The starting design is a nanobody modeled against a bacterial helix-turn-helix regulatory protein of the LysR family, from Pseudomonadota. The target sequence may cover just one domain of that protein.

Target: MADSADIRFLLVIQDSGSLTAASRKLGLSPSAVTQRLQQLEKKLATRLVDRTARTLRFTEEGQLLCRRGADLIQQFDALFEHVRHRRGRLTHVLA

Starting design: QVQLQESGGGLVQPGGSLRLSCAASGTNTYNFYMGWYRQAPGKERELVASIILSWRPKYAESVEGRFTISRDNVKNTLYLQMNSLKPEDTAMYYCRDSDSGSWGQGTQVTVSS

Folding the sequences together gives this model.
């Protein structure tokens, strides 16, 4: 099952612009990044990255997942930050 | 462990501008989710702006249209461009890395009329 770590992984790939650059940020080999991406595509039964381009290019589905996934991660952080801040009086949480 | 250092604060007249910087160093993290917070005297710390990696910023309603958060991944630096400053923006401004929970030491912004 895909999870938030899969979304974060995909967002790092998109932000980095190449699997090699992403591998440096993630602390993985380039082949490990490729394998993890292929595993995620298999879990979702869809292509997220267009293999026919010379440069890294996300499919429509990949772009949608990145956009919606980023929103989800921000909502998760706001929720857990609210819980942590209750010890020290939390007054600000954005939805 | 992530270390954060803010700079760029100061005294400015209403309507003026300042650009805050936050240099991230320490561990080999990519600082996935970062933000700027502020705390005025006698008030609780509030979120001003946040950003995931280098895109899709979010802003508090009170600063939307006046402040711009941005990020330079090469320098590993987070910025906050503050325009049309108001006395109400006077506060200590803090940089935060959401993944590590680390805070910077803060930089003072004072907008005096």
């Amino acid at each position: 099952m895909a999870d938030s770590a899969d979304i974060r992984f995909l967002l790092v790939i998109q932000d980095s612009g190449s699997l090699t650059a992403a591998s440096r940020k993630l602390g993985l080999s380039p082949s490990a990044v490729t394998q993890r991406l292929q595993q995620l595509e298999k879990k979702l039964a869809t292509r997220l990255v267009d293999r026919t381009a010379r440069t890294l290019r996300f499919t429509e589905e990949g772009q949608l997942l990145c956009r919606r996934g980023a929103d989800l991660i921000q909502q998760f952080d706001a929720l857990f930050e609210h819980v942590r801040h209750r010890r020290g009086r939390l007054t600000h949480v954005l939805a | 462990q992530v270390q954060l250092q803010e700079s760029g604060g100061g005294l400015v007249q209403p309507g003026g501008s300042l650009r805050l910087s936050c240099a991230a160093s320490g561990t080999n993290t990519y600082n996935f989710y970062m933000g700027w917070y502020r705390q005025a005297p006698g008030k609780e710390r509030e979120l001003v702006a946040s950003i995931i990696l280098s895109w899709r910023p979010k802003y508090a309603e009170s600063v939307e249209g006046r402040f711009t958060i941005s990020r330079d991944n090469v320098k590993n630096t987070l910025y906050l461009q503050m325009n049309s400053l108001k006395p109400e923006d006077t506060a200590m401004y803090y940089c935060r890395d959401s993944d590590s929970g680390s805070w910077g030491q803060g930089t003072q912004v004072t907008v005096s009329s």

All structures and outcomes here are computed rather than measured, so read every effect on binding as a prediction. Residues are numbered sequentially along each chain, not by an antibody scheme.

The binder lies across a helical surface. In its CDR1, F32 sits among the target's R8, L11, V12 and I73, while Y30 rests on V12 and K25, and Y33 on Q74 and D77. In CDR2, I52 meets the target's A70, I73 and Q74, L53 covers L11, V12 and D15, W55 touches L11, and K58 lies along Q74. The binder's S54 and framework N73 hydrogen-bond to the target's D15. Salt bridges join binder R56 to target D71 and, from CDR3, R96 to E81 and D99 to R8.

Each trial makes substitutions in the binder and is compared with the reference, the best design up to that point.

## Trial 1: L53V

Does binding to the target get worse or better with L53V? Worse, most likely. In the reference, L53 lies against the target's L11, V12 and D15. The variant cannot be placed reliably, so its contacts are unknown. Valine is also nonpolar, but it is shorter and branches nearer the backbone, and it may not reach the same surface.

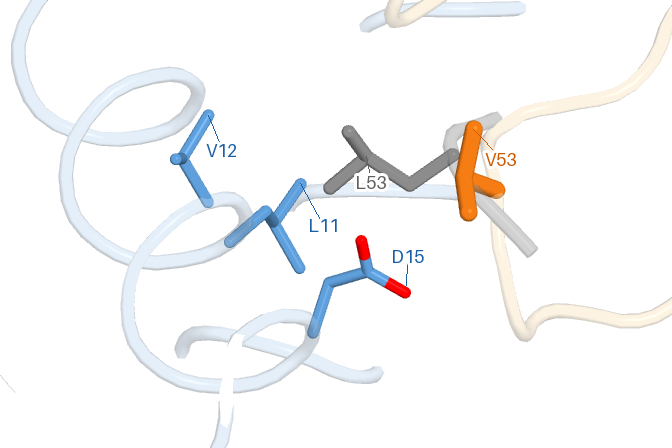
L53V beside the target's L11, V12 and D15, with the old side chain in gray, the new one in orange and target residues in blue. Only one of the repeated predictions is pictured each time, with dashes for its possible hydrogen bonds; the text counts only contacts that most of the models share.

## Trial 2: F32L

Is F32L predicted to raise binding? It isn't; it is predicted to lower it. The ring of F32 spans the target's R8, L11, V12 and I73, whereas modeling finds no dependable position for the variant. A plausible reading is that this patch needs a broad, flat side chain and that being hydrophobic is not enough. The starting design remains the reference.

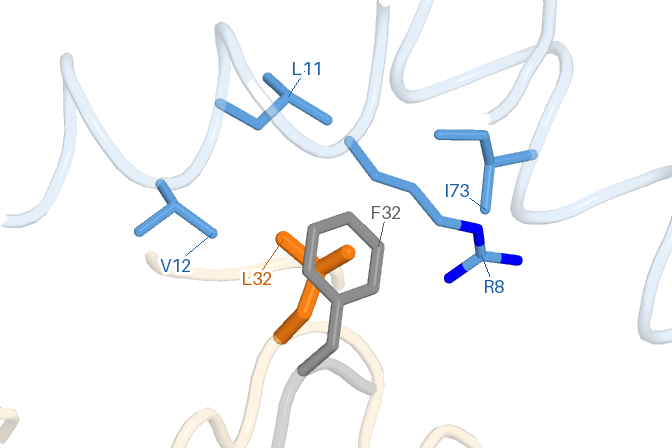
F32L with the target's R8, L11, V12 and I73.

## Trial 3: R56H

Does R56H weaken or strengthen the modeled association with the target? It strengthens it. R56 forms a salt bridge with the target's D71. H56 gives that up, but settles against L11, C66 and A70, hydrogen-bonds to Q14, and makes a backbone hydrogen bond with Q74. Elsewhere, the binder's I52 picks up L11 as W55 leaves it, and R96 adds a salt bridge to D77.

Histidine's compact ring can both lie against nonpolar atoms and make hydrogen bonds. That seems to suit this mixed surface better than a long, flexible, charged arm. R56H is carried forward in the new reference.

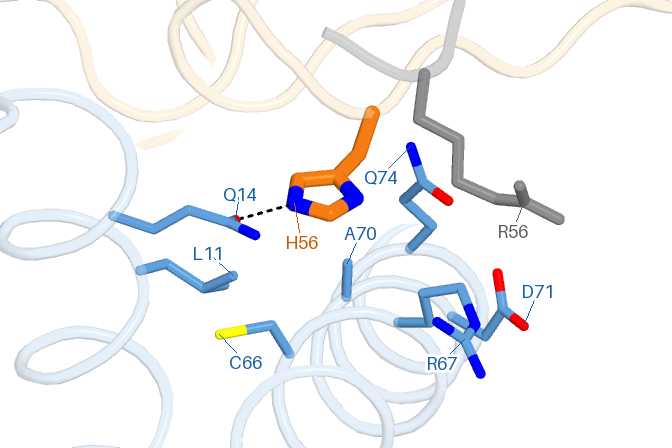
R56H among the target's L11, Q14, C66, R67, A70, D71 and Q74.

## Trial 4: L53V alongside H56

With H56 in place, would you expect L53V to help the binder engage the target? No, it should hinder engagement. This time the contacts can be read: V53 keeps the target's D15 but loses L11 and V12. The binder's Y30 gains a hydrogen bond to D15, while I52 loses L11 and R96 loses D77. The shorter side chain appears to leave nonpolar surface uncovered, so L53 stays.

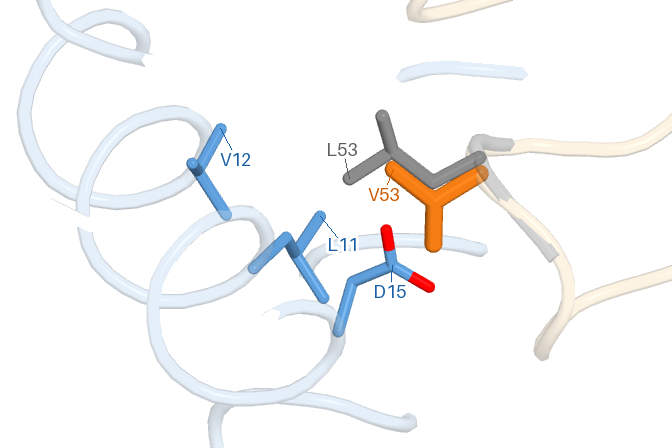
L53V with the target's L11, V12 and D15.

## Trial 5: K58S

Is K58S worth pursuing for binding? No, it is predicted to bind worse. K58 lies along the target's Q74, which S58 only grazes. The binder's I52 also loses L11, H56 loses C66, and R96 loses its bridge to D77. Lysine offers a long hydrocarbon stem as well as a charge, and that stem may help seat CDR2 in a way serine cannot.

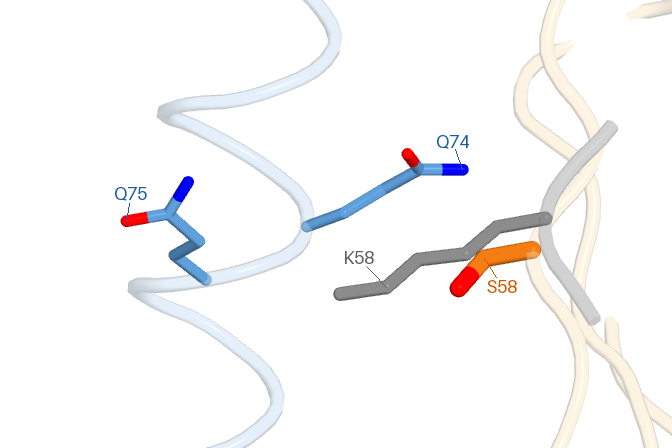
K58S near the target's Q74 and Q75.

## Trial 6: Y33D

Does Y33D affect how the binder binds the target? It seems to: predicted binding weakens. Y33 rests on the target's Q74 and D77. D33 loses Q74 and sets its negative charge next to that of D77, which the binder's D99 now approaches too.

The binder's R96 and S98 gain contacts with E81 and D77, respectively, but F32 loses V12, L53 loses L11, and the R96 bridge to D77 breaks. Repulsion between acids and the loss of a ring are both likely costs.

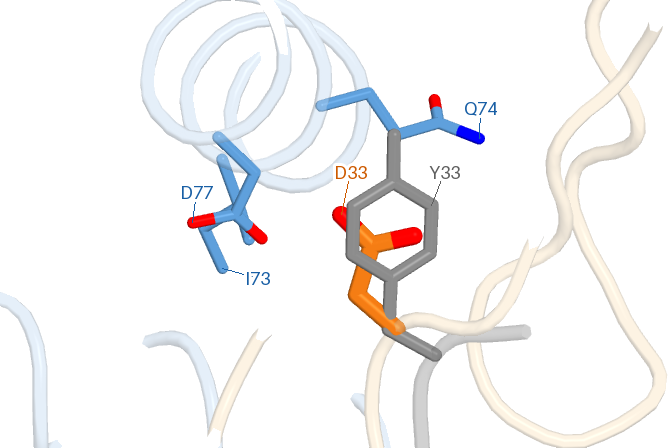
Y33D beside the target's I73, Q74 and D77.

## Trial 7: Y33H, L53V and S98F

Does binding get worse or better with Y33H, L53V and S98F together? Worse, most likely. H33 keeps tyrosine's contacts with the target's Q74 and D77 and adds a hydrogen bond to D77. F98 leans on D77, which S98 hardly reaches. V53 again loses L11 and V12, holding only D15. The binder's Y30 gains a hydrogen bond to D15, and R96 loses its bridge to D77.

L53V is the natural suspect because it is unfavorable alone, but this trial cannot separate the three effects. None of them is kept.

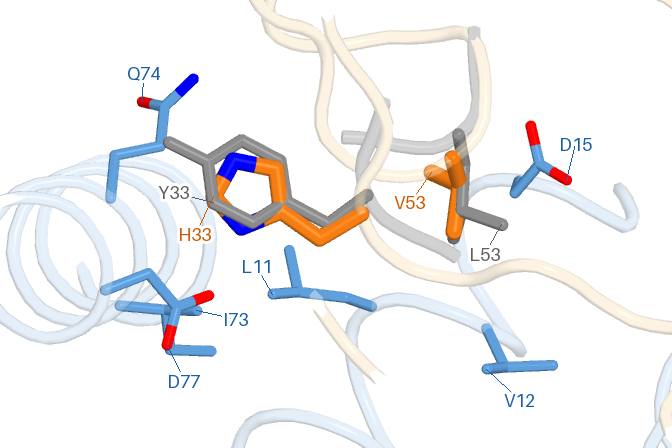
Y33H and L53V with the target's L11, V12, D15, I73, Q74 and D77.

## Trial 8: Y30D, H56N and K58Y

Are Y30D, H56N and K58Y together predicted to raise binding? They aren't; they are predicted to lower it sharply. No trustworthy arrangement of the complex emerges, so we can only consider what is replaced. Y30 covers the target's V12 and K25, H56 fits among L11, Q14, C66, A70 and Q74, and K58 flanks Q74. Exchanging two rings for small polar groups while adding bulk at 58 may disturb both loops, though no single substitution can be blamed.

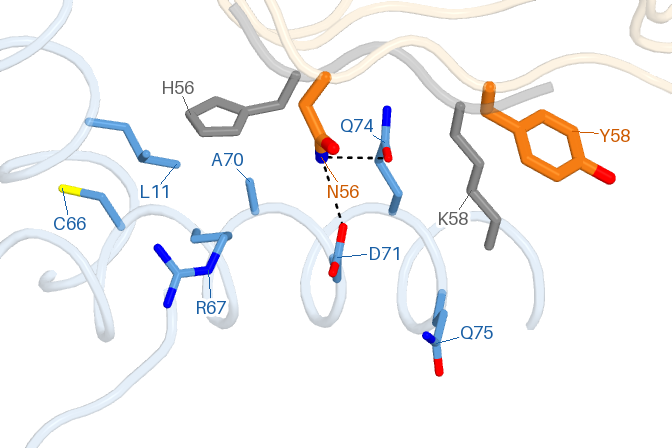
H56N and K58Y near the target's L11, C66, R67, A70, D71, Q74 and Q75.

## Trial 9: F32M, S54K and D99N

Do F32M, S54K and D99N weaken or strengthen the modeled association? They weaken it. M32 keeps the target's R8 but lets go of L11, V12 and I73. Neutral N99 loses the salt bridge to R8 and finds no lasting partner. K54 still hydrogen-bonds with the target's D15 and adds a salt bridge to it.

Elsewhere, the binder's Y30 gains a hydrogen bond to D15 and R96 lies against E81, while L53 loses L11. The losses at 32 and 99 probably outweigh any benefit at 54, but S54K is not tested alone.

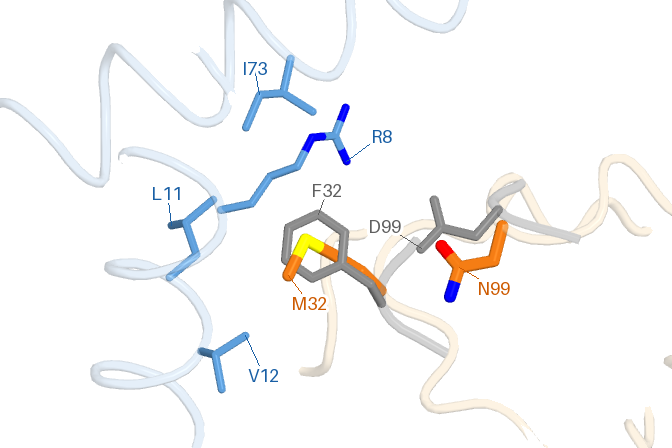
F32M and D99N with the target's R8, L11, V12 and I73.

## Trial 10: Y30E, W55Y and R96S

Would you expect Y30E, W55Y and R96S to help the binder engage the target? No, they should hinder engagement. E30 only brushes the target's V12 and loses K25, despite their opposite charges. Y55 rests on Q14 and D15, as W55 does in the reference. S96 drops out of the interface, giving up salt bridges to D77 and E81, though it also removes a positive charge from near the target's R84. The contacts point to positions 30 and 96 as the likelier costs, without distinguishing between them.

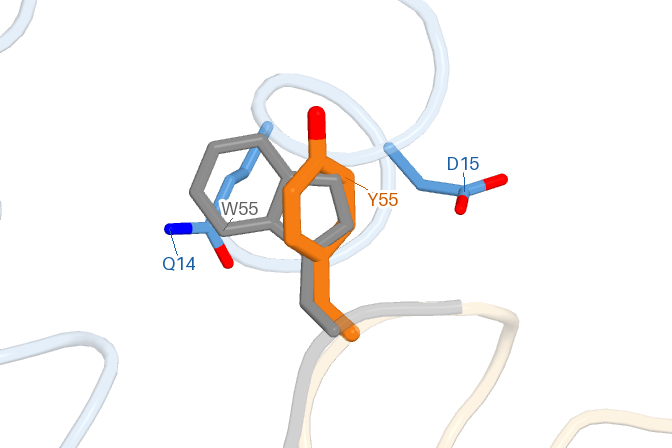
W55Y beside the target's Q14 and D15.

## Trial 11: Y30K, F32E and S98G

Is the variant with Y30K, F32E and S98G worth pursuing for binding? No, it is predicted to bind far worse. Its placement is too uncertain to describe. K30 puts a positive charge where tyrosine meets the target's V12 and K25, and E32 puts an acid where phenylalanine covers L11, V12 and I73, next to R8. S98 has only a glancing contact with D77 to lose, though glycine may loosen its loop. Charging a largely nonpolar contact surface is a plausible cause, and the design with R56H alone remains the reference.

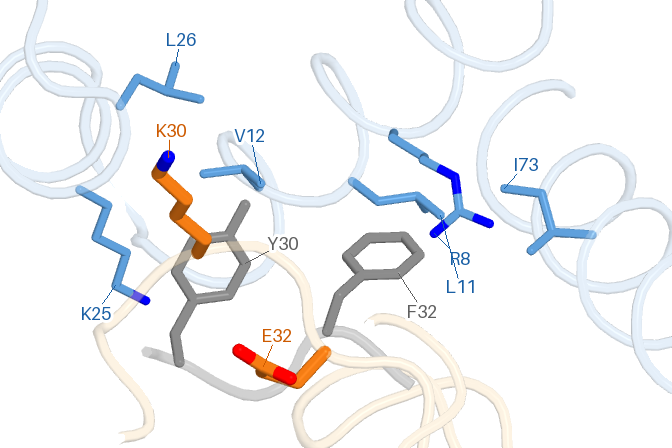
F32E and Y30K with the target's R8, L11, V12, K25, L26 and I73.

## Trial 12: N31L, Y33H and S98F

Do N31L, Y33H and S98F affect how the binder binds the target? They seem to: predicted binding improves greatly. H33 keeps the target's Q74 and D77 and adds a hydrogen bond to D77, while F98 turns a marginal contact with D77 into a fuller one. Neither N31 nor L31 holds a consistent contact, so the interface does not explain any contribution from that position.

The binder's Y30 gains a hydrogen bond to D15. In exchange, I52 loses I73, L53 loses L11, R96 loses its bridge to D77, and D99 comes near that acid.

Trial 7 shares Y33H and S98F, so the contrast comes from keeping L53, adding L31, or both. All three substitutions are carried forward, joining H56 in the new reference.

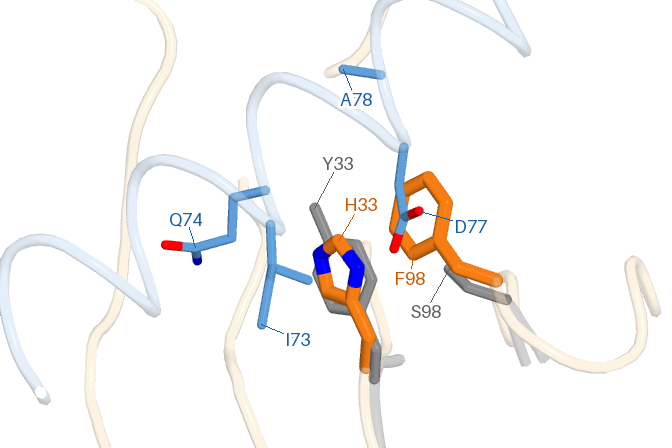
Y33H and S98F with the target's I73, Q74, D77 and A78.

## Trial 13: L53H, W55Y and K58Q

Does binding get worse or better with L53H, W55Y and K58Q? Much worse, most likely. In this reference, L53 touches the target's V12 and D15, W55 rests on Q14 and D15, and K58 both flanks Q74 and forms a salt bridge with D71. The variant has no reliable modeled position. Histidine makes position 53 more polar, tyrosine is smaller than tryptophan, and glutamine cannot form a salt bridge, so the cost may be shared.

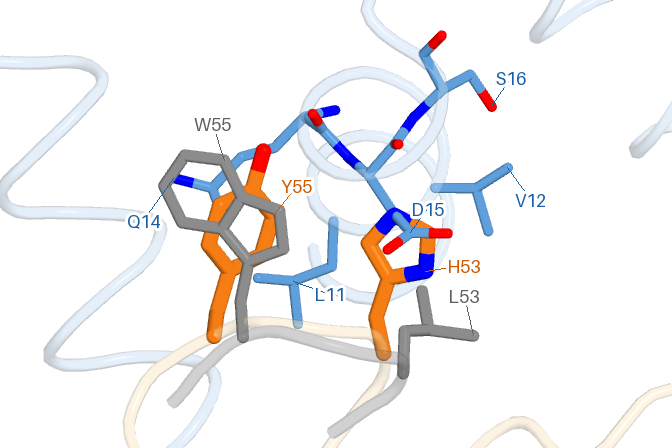
W55Y and L53H, with the variant laid onto the earlier design's pose, near the target's L11, V12, Q14, D15 and S16.

## Trial 14: H33Y

Is H33Y, a return to the starting residue, predicted to raise binding? It isn't; it is predicted to lower it sharply. Y33 touches the target's I73 as well as Q74 and D77, but lacks histidine's hydrogen bond to D77. The binder's S50 also loses a hydrogen bond to Q74, and I52 trades L11 for I73. L53 regains L11, E44 hydrogen-bonds to the target's H85, and D99 moves away from D77, yet these do not compensate.

This single substitution shows that H33 matters in this background. Its smaller ring probably places a hydrogen-bonding group where D77 can use it.

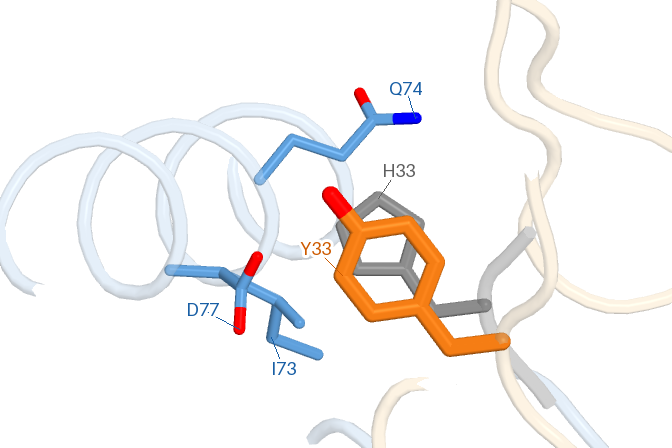
H33Y beside the target's I73, Q74 and D77.

## Trial 15: L53S

Does L53S weaken or strengthen the modeled association? It weakens it greatly. S53 keeps the target's D15 but loses V12. The binder's I52 shifts from L11 to I73, and S50 loses its hydrogen bond to Q74. As with valine, a shorter side chain seems unable to cover V12, and serine offers little nonpolar surface besides.

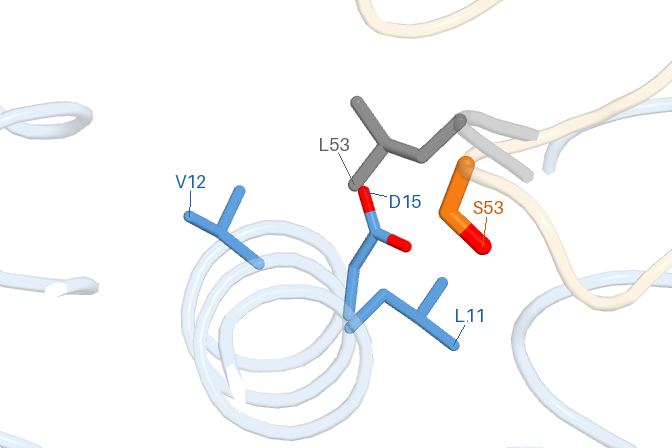
L53S with the target's L11, V12 and D15.

## Trial 16: L53E

Would you expect L53E to help the binder engage the target? No, it should hinder engagement severely. E53 gains a salt bridge to the target's K25, but loses V12 and presses its negative charge against D15. The binder's W55 gains a hydrogen bond to D15 as Y30 loses one, I52 gains I73, and E44 loses contact with H85. The new bridge apparently cannot pay for the repulsion and the lost nonpolar contact, so L53 stays.

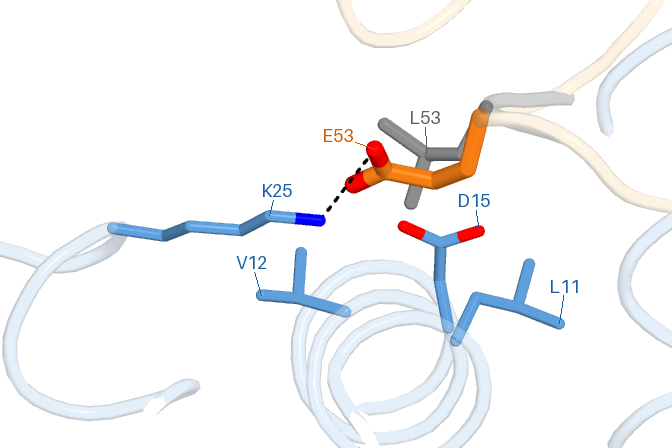
L53E among the target's L11, V12, D15 and K25.

## Trial 17: I51T

Is I51T worth pursuing for binding? No, it is predicted to bind far worse. Both I51 and T51 merely skim the target's Q74, so direct contacts do not explain the result. Around them, the binder's Y30 loses its hydrogen bond to D15, E44 loses H85, I52 trades L11 for I73, and L53 regains L11. Isoleucine may support the shape of CDR2 from within, a role that the smaller, polar threonine could fill poorly.

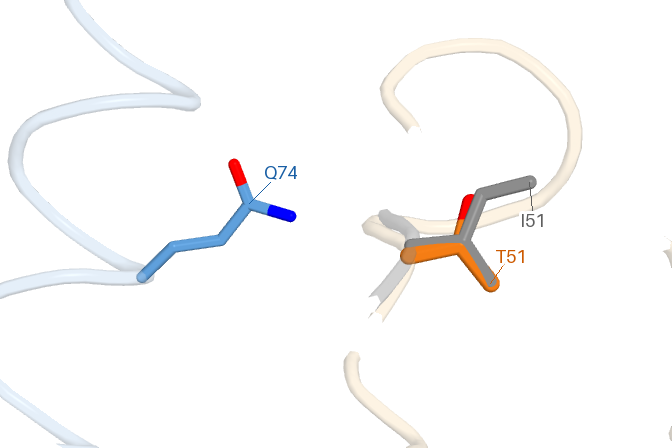
I51T near the target's Q74.

## The resulting design

The best design overall comes from trial 12 and carries N31L, Y33H, R56H and S98F. It is predicted to bind far better than the starting design, and its interface is modeled with confidence.

Final design: QVQLQESGGGLVQPGGSLRLSCAASGTNTYLFHMGWYRQAPGKERELVASIILSWHPKYAESVEGRFTISRDNVKNTLYLQMNSLKPEDTAMYYCRDFDSGSWGQGTQVTVSS

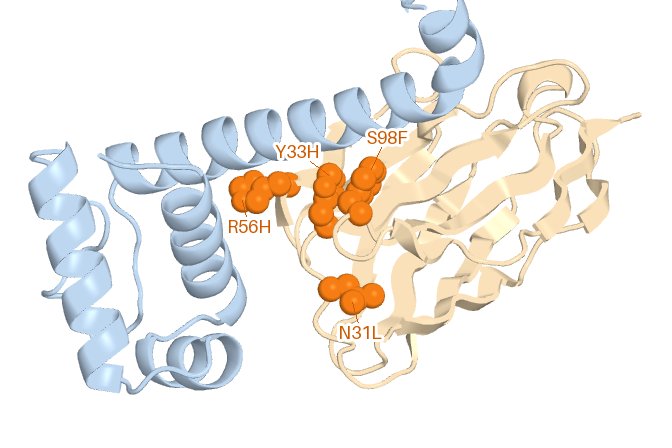
The whole final complex, with the target in pale blue, the binder in pale orange, and side chains that differ from the start as orange spheres.

## What this target wants

The predictions favor nonpolar cover for the target's L11, V12 and I73, with a broad ring at binder position 32 and leucine at 53 to reach V12. They favor histidine at the mixed sites: H33 to hydrogen-bond with D77, and H56 to fit against L11, C66 and A70 while bonding to Q14. They also favor the long, positive K58 beside Q74 and D71, and isoleucine at 51 despite its slight contact.

The best model also keeps the binder's Y30, S54 and N73 hydrogen-bonded to D15, I52 and W55 against the helices, and salt bridges from R96 to E81 and D99 to R8. None of these is tested alone, and the separate contributions of L31 and F98 are unknown.

The predictions disfavor shortening the side chains at 53 and 58, replacing the ring at 32, and placing acids at 33 or 53, next to the target's D77 and D15. On this surface, they generally favor a close fit with well-placed hydrogen bonds over a salt bridge gained at the expense of that fit.